A protein surface built from β-strands and loops poses a mixed chemical problem: its exposed backbone needs hydrogen-bond partners, its hydrophobic side chains need cover, and its charged groups must stay solvated or find a counter-charge. The surface here belongs to desulfoferrodoxin from Bacillota, and its partner is a 70-residue minibinder. All structures and binding effects described are predicted by computation, and none has been measured.

Target sequence: MKIYESANKKLLLALTTESVEGIQEIKANDTEAAVEKHIPEVTVENGKVHAIVGSTVHPMMEAHFIQWIALETDKGVQIRYLHPEMSPEATFVLSDGETPKAVYEFCNLHGVWKKEL

Starting binder sequence: QRPAIITVITETHPLRLIEIAPEFALERIDVDDDALRLTLTLRVRDSGARVTALVDLTAPGTGRISDLRR

In the starting model, binder strand 1 runs along target residues Leu12 to Thr16, with binder Ile9 against target Leu12, Trp68, Ile79 and Tyr81. Binder strand 3 pairs with the backbone of target Glu21. Each mutant is made from the incumbent, the best binder so far, and compared with it.

## Mutant 1: strands 1 and 3

The combination p.Ile5Lys, p.Ile6Tyr and p.Arg28Asn ranks lower than the starting design. Originally, binder Ile5 hydrogen-bonds through its backbone to target Thr16, Ile6 rests on target Leu13 and Leu15, and Arg28 lies against target Glu21 and Gly22. The mutant cannot be placed reliably, so its contacts offer no explanation.

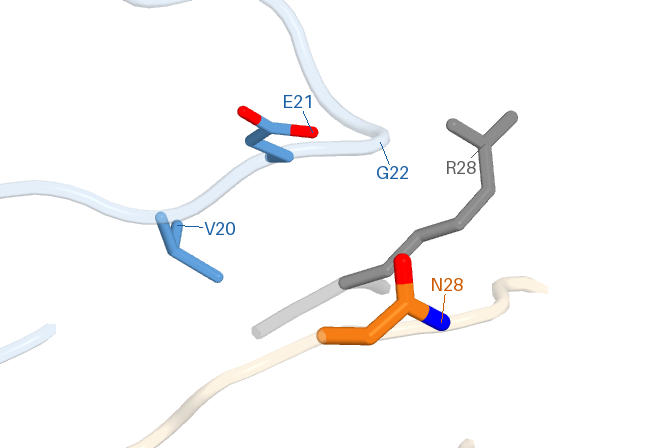
The p.Arg28Asn site near target Val20, Glu21 and Gly22, with the old side chain gray, the new one orange and target residues blue. Each close-up shows one of several predicted models, with close polar atoms joined by dashes; some don't hold up in repeat predictions, and the text doesn't count them.

## Mutant 2: loop positions 13 and 33

With p.His13Asp and p.Asp33Glu, the ranking is essentially unchanged, and the incumbent stays. Binder Asp13 loses the backbone hydrogen bond to target Tyr81, while the longer Glu33 extends its hydrogen bonding to the backbone of target Ala7 and Lys10. Gain and loss may cancel.

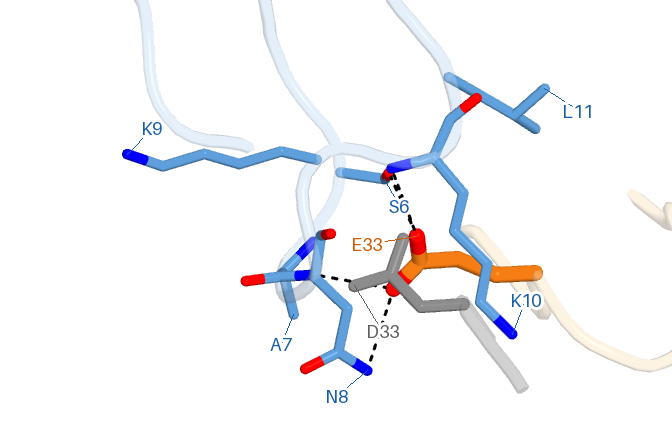
The p.Asp33Glu site beside target residues Ser6 to Leu11.

## Mutant 3: neighbours in strand 3

A far weaker binder is expected from p.Arg28Ser and p.Ile29Gln. Binder Ile29 had covered target Leu13, Leu15 and Val20, and Arg28 had met target Glu21 and Gly22. A polar amide plausibly suits that hydrophobic patch poorly, but no dependable pose emerges and the two effects cannot be separated.

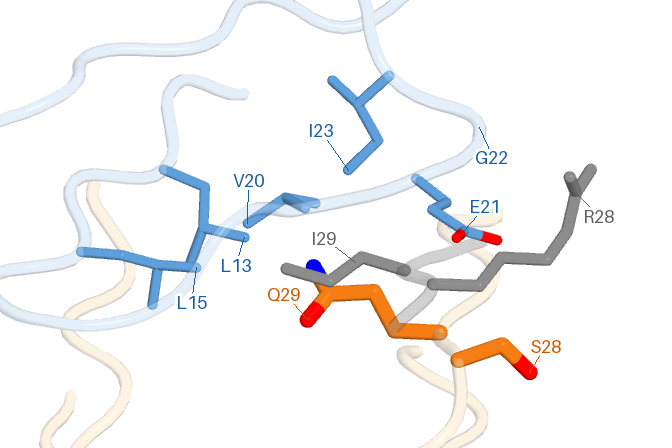
Mutations p.Ile29Gln and p.Arg28Ser with target Leu13, Leu15 and Val20 to Ile23.

## Mutant 4: strands 1 and 4

Introducing p.Ile5Asn, p.Thr7Val and p.Leu38Ala lowers the ranking. In the incumbent, binder positions 5 and 7 use their backbones to bond with target Thr16 and Ala14, and binder Leu38 touches target Leu13. The new arrangement is too uncertain to show which contacts survive.

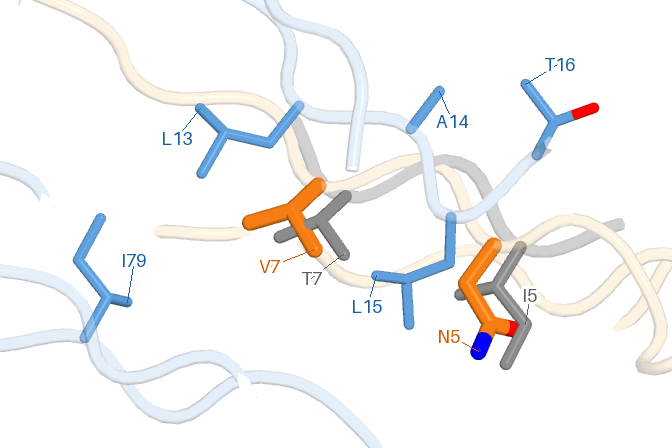
Mutations p.Thr7Val and p.Ile5Asn with target Leu13 to Thr16 and Ile79.

## Mutant 5: positions 10 and 63

The modelled interface improves with p.Thr10Asn and p.Gly63Ala, and both are carried forward. Binder Asn10, just beyond strand 1, stays against target Leu11 and exchanges a backbone bond to target Tyr81 for side-chain bonds to the backbone of target Lys10 and Leu12. Binder Ile9 leaves target Tyr81 but gains target Ile3, Leu13 and Ala14. Since binder Ala63 makes no lasting target contact, the amide is the likelier contributor, although it is not tested alone.

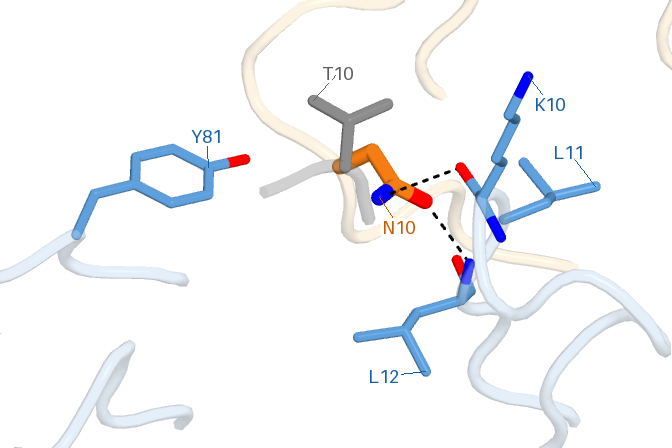
The p.Thr10Asn site with target Lys10, Leu11, Leu12 and Tyr81.

## Mutant 6: positions 16 and 33

Pairing p.Arg16His with p.Asp33Glu makes the modelled interaction weaker than in mutant 5. Binder position 16 loses only a marginal contact with target Tyr81, whereas Glu33 adds hydrogen bonds along the target loop from Ser6 to Lys10. These contacts do not account for the decline.

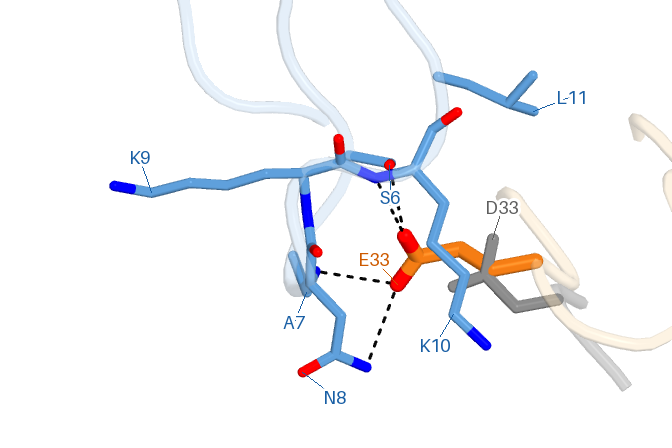
Mutation p.Asp33Glu alongside target Ser6, Asn8, Lys9 and Lys10.

## Mutant 7: strand 1 and the following loop

The mutant carrying p.Ile5Pro, p.Glu11Leu and p.Thr12Ser ranks far lower. Binder Pro5 loses the backbone pairing with target Thr16, and the pose shifts: binder Thr7 moves from target Ala14 to Thr16, while binder Leu11 enters the patch around target Trp68. Proline's missing backbone NH and the new hydrophobic loop residue may both encourage this slip in register.

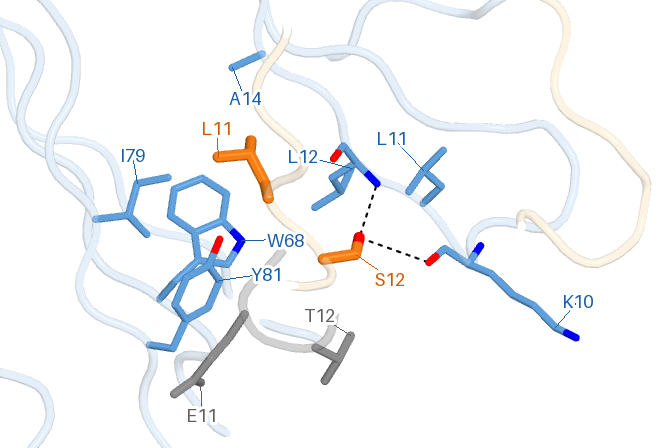
Mutations p.Glu11Leu and p.Thr12Ser near target Leu11, Leu12 and Trp68, with the old binder laid onto the new pose.

## Mutant 8: positions 9 and 15

Together, p.Ile9Trp and p.Leu15Pro leave the ranking about level, so mutant 5 remains the incumbent. Binder Trp9 keeps most of the isoleucine's packing and adds a side-chain hydrogen bond to target Tyr81, while binder Pro15 reaches target Ile79. Losses elsewhere, including the bond from binder Asn10 to target Leu12, may offset these gains.

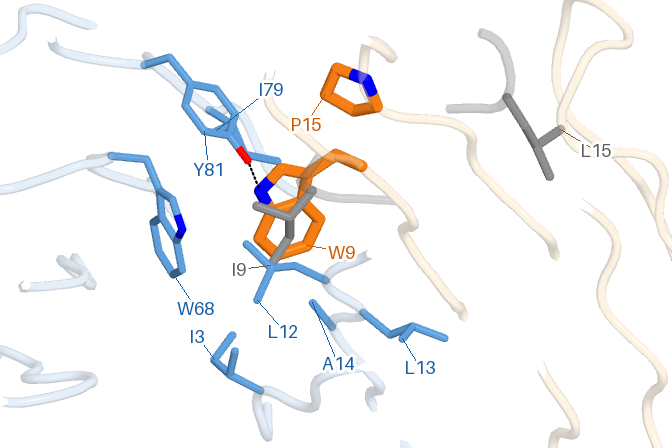
Mutations p.Ile9Trp and p.Leu15Pro with target Leu12, Trp68, Ile79 and Tyr81.

## Mutant 9: positions 3, 11 and 28

The modelled interface deteriorates with p.Pro3Asp, p.Glu11Tyr and p.Arg28Ile. Binder position 3 remains peripheral, and position 11 moves from target Tyr81 to Gln67. Uncharged binder Ile28 cannot keep the arginine's salt bridge to target Glu21, and binder Ile9 loses part of its packing. Any of these losses could contribute.

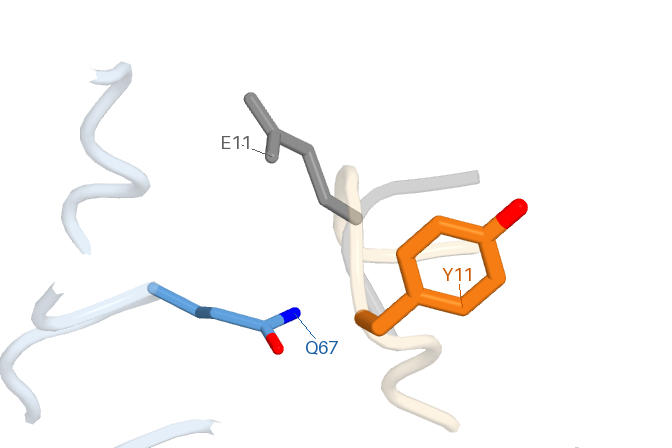
Mutation p.Glu11Tyr beside target Gln67, with the old binder superimposed on the new pose.

## Mutant 10: strands 1 and 2

Combining p.Ile6Val, p.Ile9Thr and p.Arg16His is expected to give a much weaker binder. Binder Val6 preserves the contacts with target Leu13 and Leu15, and position 16 has little contact to lose. Binder Thr9 still pairs with target Leu12 but no longer reaches target Trp68 or Ile79. A small polar side chain probably covers this hydrophobic patch inadequately, though p.Arg16His also appears in the lower-ranked mutant 6.

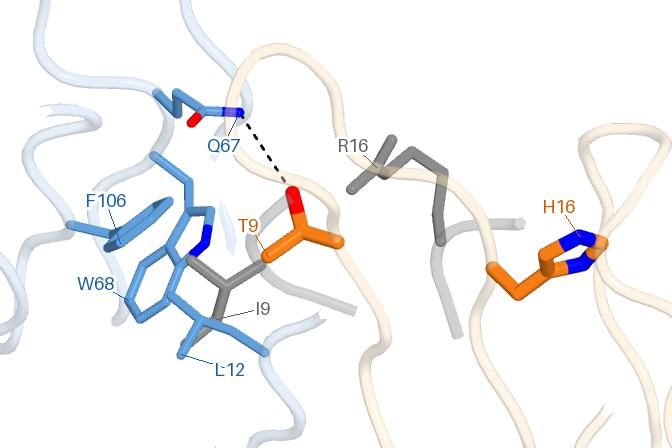
Mutations p.Ile9Thr and p.Arg16His with target Leu12, Gln67, Trp68 and Phe106, the old binder overlaid on the new pose.

## Mutant 11: positions 11, 26 and 33

With p.Glu11His, p.Leu26Ala and p.Asp33Pro, the design ranks lower. Binder His11 turns from target Tyr81 to Gln67, and the short Ala26 only grazes target Val20. Binder Pro33 touches target Asn8 without the aspartate's hydrogen bond. Packing at binder Ile9 also recedes, so the cost may be spread across the interface.

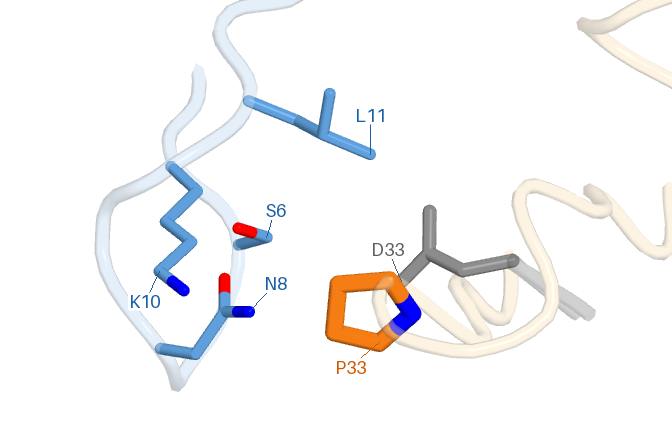
The p.Asp33Pro site with target Ser6, Asn8, Lys10 and Leu11.

## Mutant 12: positions 5, 9 and 15

The modelled interaction gets stronger with p.Ile5Thr, p.Ile9Trp and p.Leu15Pro, making this the incumbent. Binder Trp9 again spans the patch around target Trp68 and bonds to target Tyr81, while binder Pro15 meets target Ile79. Only p.Ile5Thr separates this design from mutant 8, so threonine appears to tip the balance in this background. Its backbone bonds to target Thr16 match those of isoleucine, leaving the benefit unexplained by contacts.

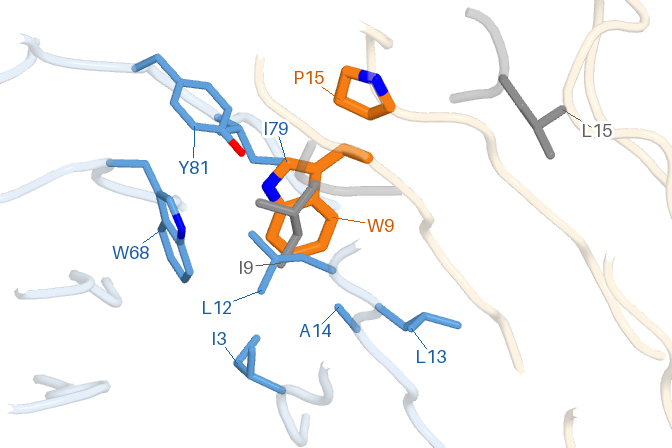
Mutations p.Ile9Trp and p.Leu15Pro among target Leu12 to Ala14, Trp68, Ile79 and Tyr81.

## Mutant 13: positions 6, 11 and 15

The set p.Ile6Glu, p.Glu11Leu and p.Pro15Ile ranks far below mutant 12. The binder adopts a different pose, in which charged Glu6 leaves target Leu15 and position 11 loses its bonds to target Tyr81 and His83. Binder Ile15 occupies the patch that Trp9 had covered. As in mutant 7, hydrophobic loop residues may favor a competing arrangement.

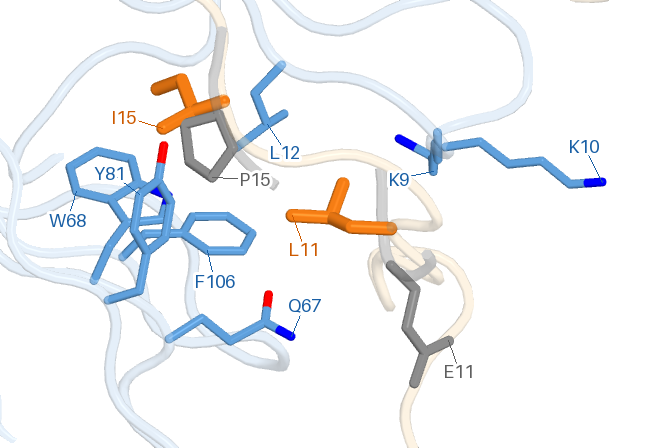
Mutations p.Pro15Ile and p.Glu11Leu near target Lys10, Leu12, Trp68 and Tyr81, with the old binder laid onto the new pose.

## Mutant 14: strand 3 and the following loop

The mutations p.Leu26Phe, p.Arg28Lys and p.Asp33Asn make the modelled interface deteriorate sharply. Binder Phe26 adds contact with target Leu15, but binder Ile29 loses it. Lys28 keeps the positive charge without the salt bridge to target Glu21, and Asn33 lacks the hydrogen bonds to target Ser6 and Asn8. Chemical similarity seems insufficient to preserve these polar contacts.

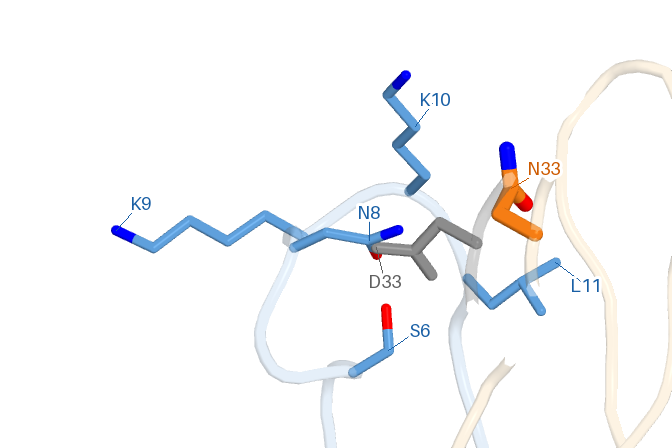
The p.Asp33Asn site with target Ser6 and Asn8 to Leu11.

## Mutant 15: along strand 1

A far weaker binder is predicted for p.Ala4Asp, p.Thr5Ile and p.Trp9Ile. Binder Asp4 settles against target Thr17, but position 5 loses its pairing with target Thr16, and Ile9 lacks the indole's bond to target Tyr81. Both isoleucines occur in earlier incumbents, so their combination with binder Asp4 or Pro15 may be what matters.

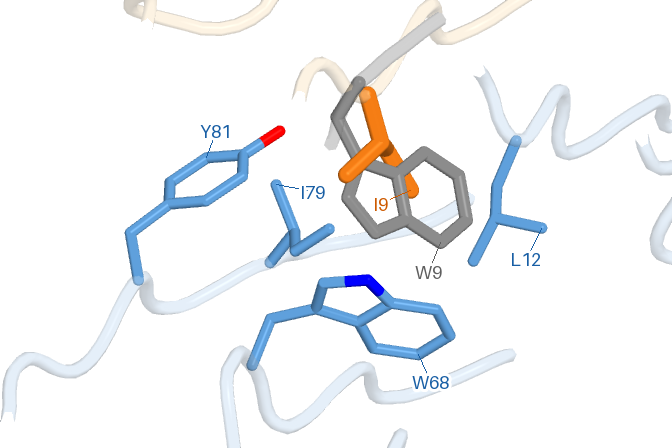
Mutation p.Trp9Ile with target Leu12, Trp68, Ile79 and Tyr81, the old binder overlaid on the new pose.

## Mutant 16: charged positions 27, 28 and 33

After p.Glu27Asp, p.Arg28Asp and p.Asp33Lys, the modelled interaction gets much weaker. Target Glu21 loses both its backbone pairing with binder position 27 and its salt bridge with position 28. Binder Lys33 gives up the bonds to target Ser6 and Asn8 for a backbone bond to target Lys10. Repulsion is a plausible cause, since each charge reversal brings like charges near one another.

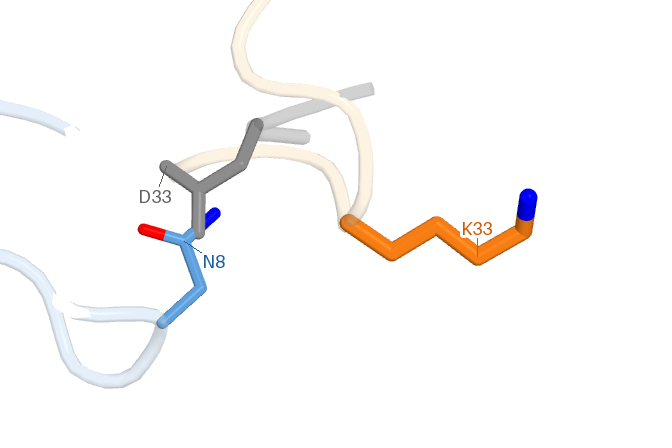
Mutation p.Asp33Lys beside target Asn8, with the old binder superimposed on the new pose.

## Mutant 17: positions 6 and 10

The pair p.Ile6Met and p.Asn10Phe ranks far lower. Binder Met6 retains target Leu15 and adds target Leu13. Binder Phe10 lies against target Lys10 and Leu11, but its ring cannot replace the amide's hydrogen bond to the target backbone, and binder Trp9 loses target Trp68. This suggests disruption around position 10, without excluding a cost from methionine.

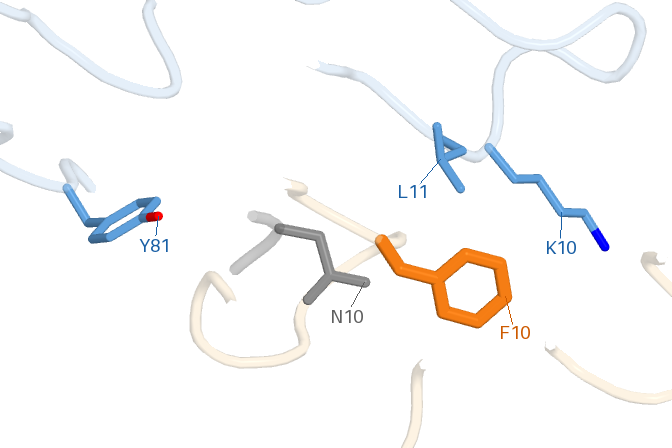
The p.Asn10Phe site with target Lys10, Leu11 and Tyr81.

## Mutant 18: the amino terminus

With p.Gln1Gly and p.Ala4Asn, the design is expected to be a stronger binder, and both mutations are kept. Binder Gln1 had no persistent contact, whereas the Gly1 backbone bonds to target Glu72 and Thr73. Binder position 4, previously marginal, now bonds through its backbone to target Thr16. Binder Arg2 and Thr5 also gain bonds to that residue, and binder Arg45 forms a salt bridge with target Glu18. The terminus may fit more closely, though neither mutation can be credited alone.

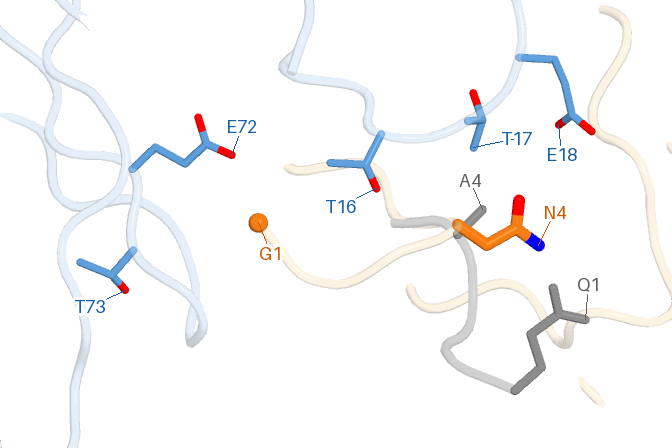
Mutations p.Gln1Gly and p.Ala4Asn with target Thr16 to Glu18, Glu72 and Thr73, the old binder laid onto the new pose.

## What the predictions favor

Mutant 18 is the best design overall, ranking far higher than the start with a confidently predicted interface. It carries p.Gln1Gly, p.Ala4Asn, p.Ile5Thr, p.Ile9Trp, p.Thr10Asn, p.Leu15Pro and p.Gly63Ala.

Final binder sequence: GRPNTITVWNETHPPRLIEIAPEFALERIDVDDDALRLTLTLRVRDSGARVTALVDLTAPGTARISDLRR

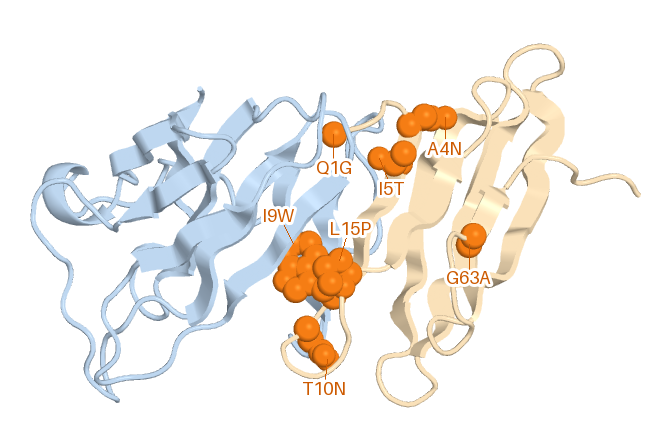
The final complex, with the target pale blue, the binder pale orange and side chains that differ from the start as orange spheres.

The predictions favor a framework of backbone pairing: binder positions 5, 7 and 9 with target Thr16, Ala14 and Leu12, and binder positions 27 and 29 with target Glu21. Side-chain preferences are less certain because mutations come in groups. They point to a large hydrophobic residue at binder position 9, tryptophan or isoleucine, over target Trp68 and Ile79, and to aliphatic residues at positions 6, 8, 26 and 29 over target Leu11, Leu13, Leu15 and Val20.

Around this core, the favored binder residues are mostly polar: Thr5 near target Thr16, Asn10 for the backbone of target Lys10, Glu11 for target Tyr81 and His83, Arg28 for target Glu21, and Asp33 for target Ser6 and Asn8. Binder Gly1 and Asn4 together extend the interface.

Lower-ranked designs suggest avoiding proline at position 5, a small polar residue at 9, polar or charged residues at 6 and 29, bulky hydrophobic residues at 10 and 11, and charge reversals at 28 and 33. Extra contacts do not reliably raise the ranking, and the predictions favor additions that preserve strand register and hydrophobic cover.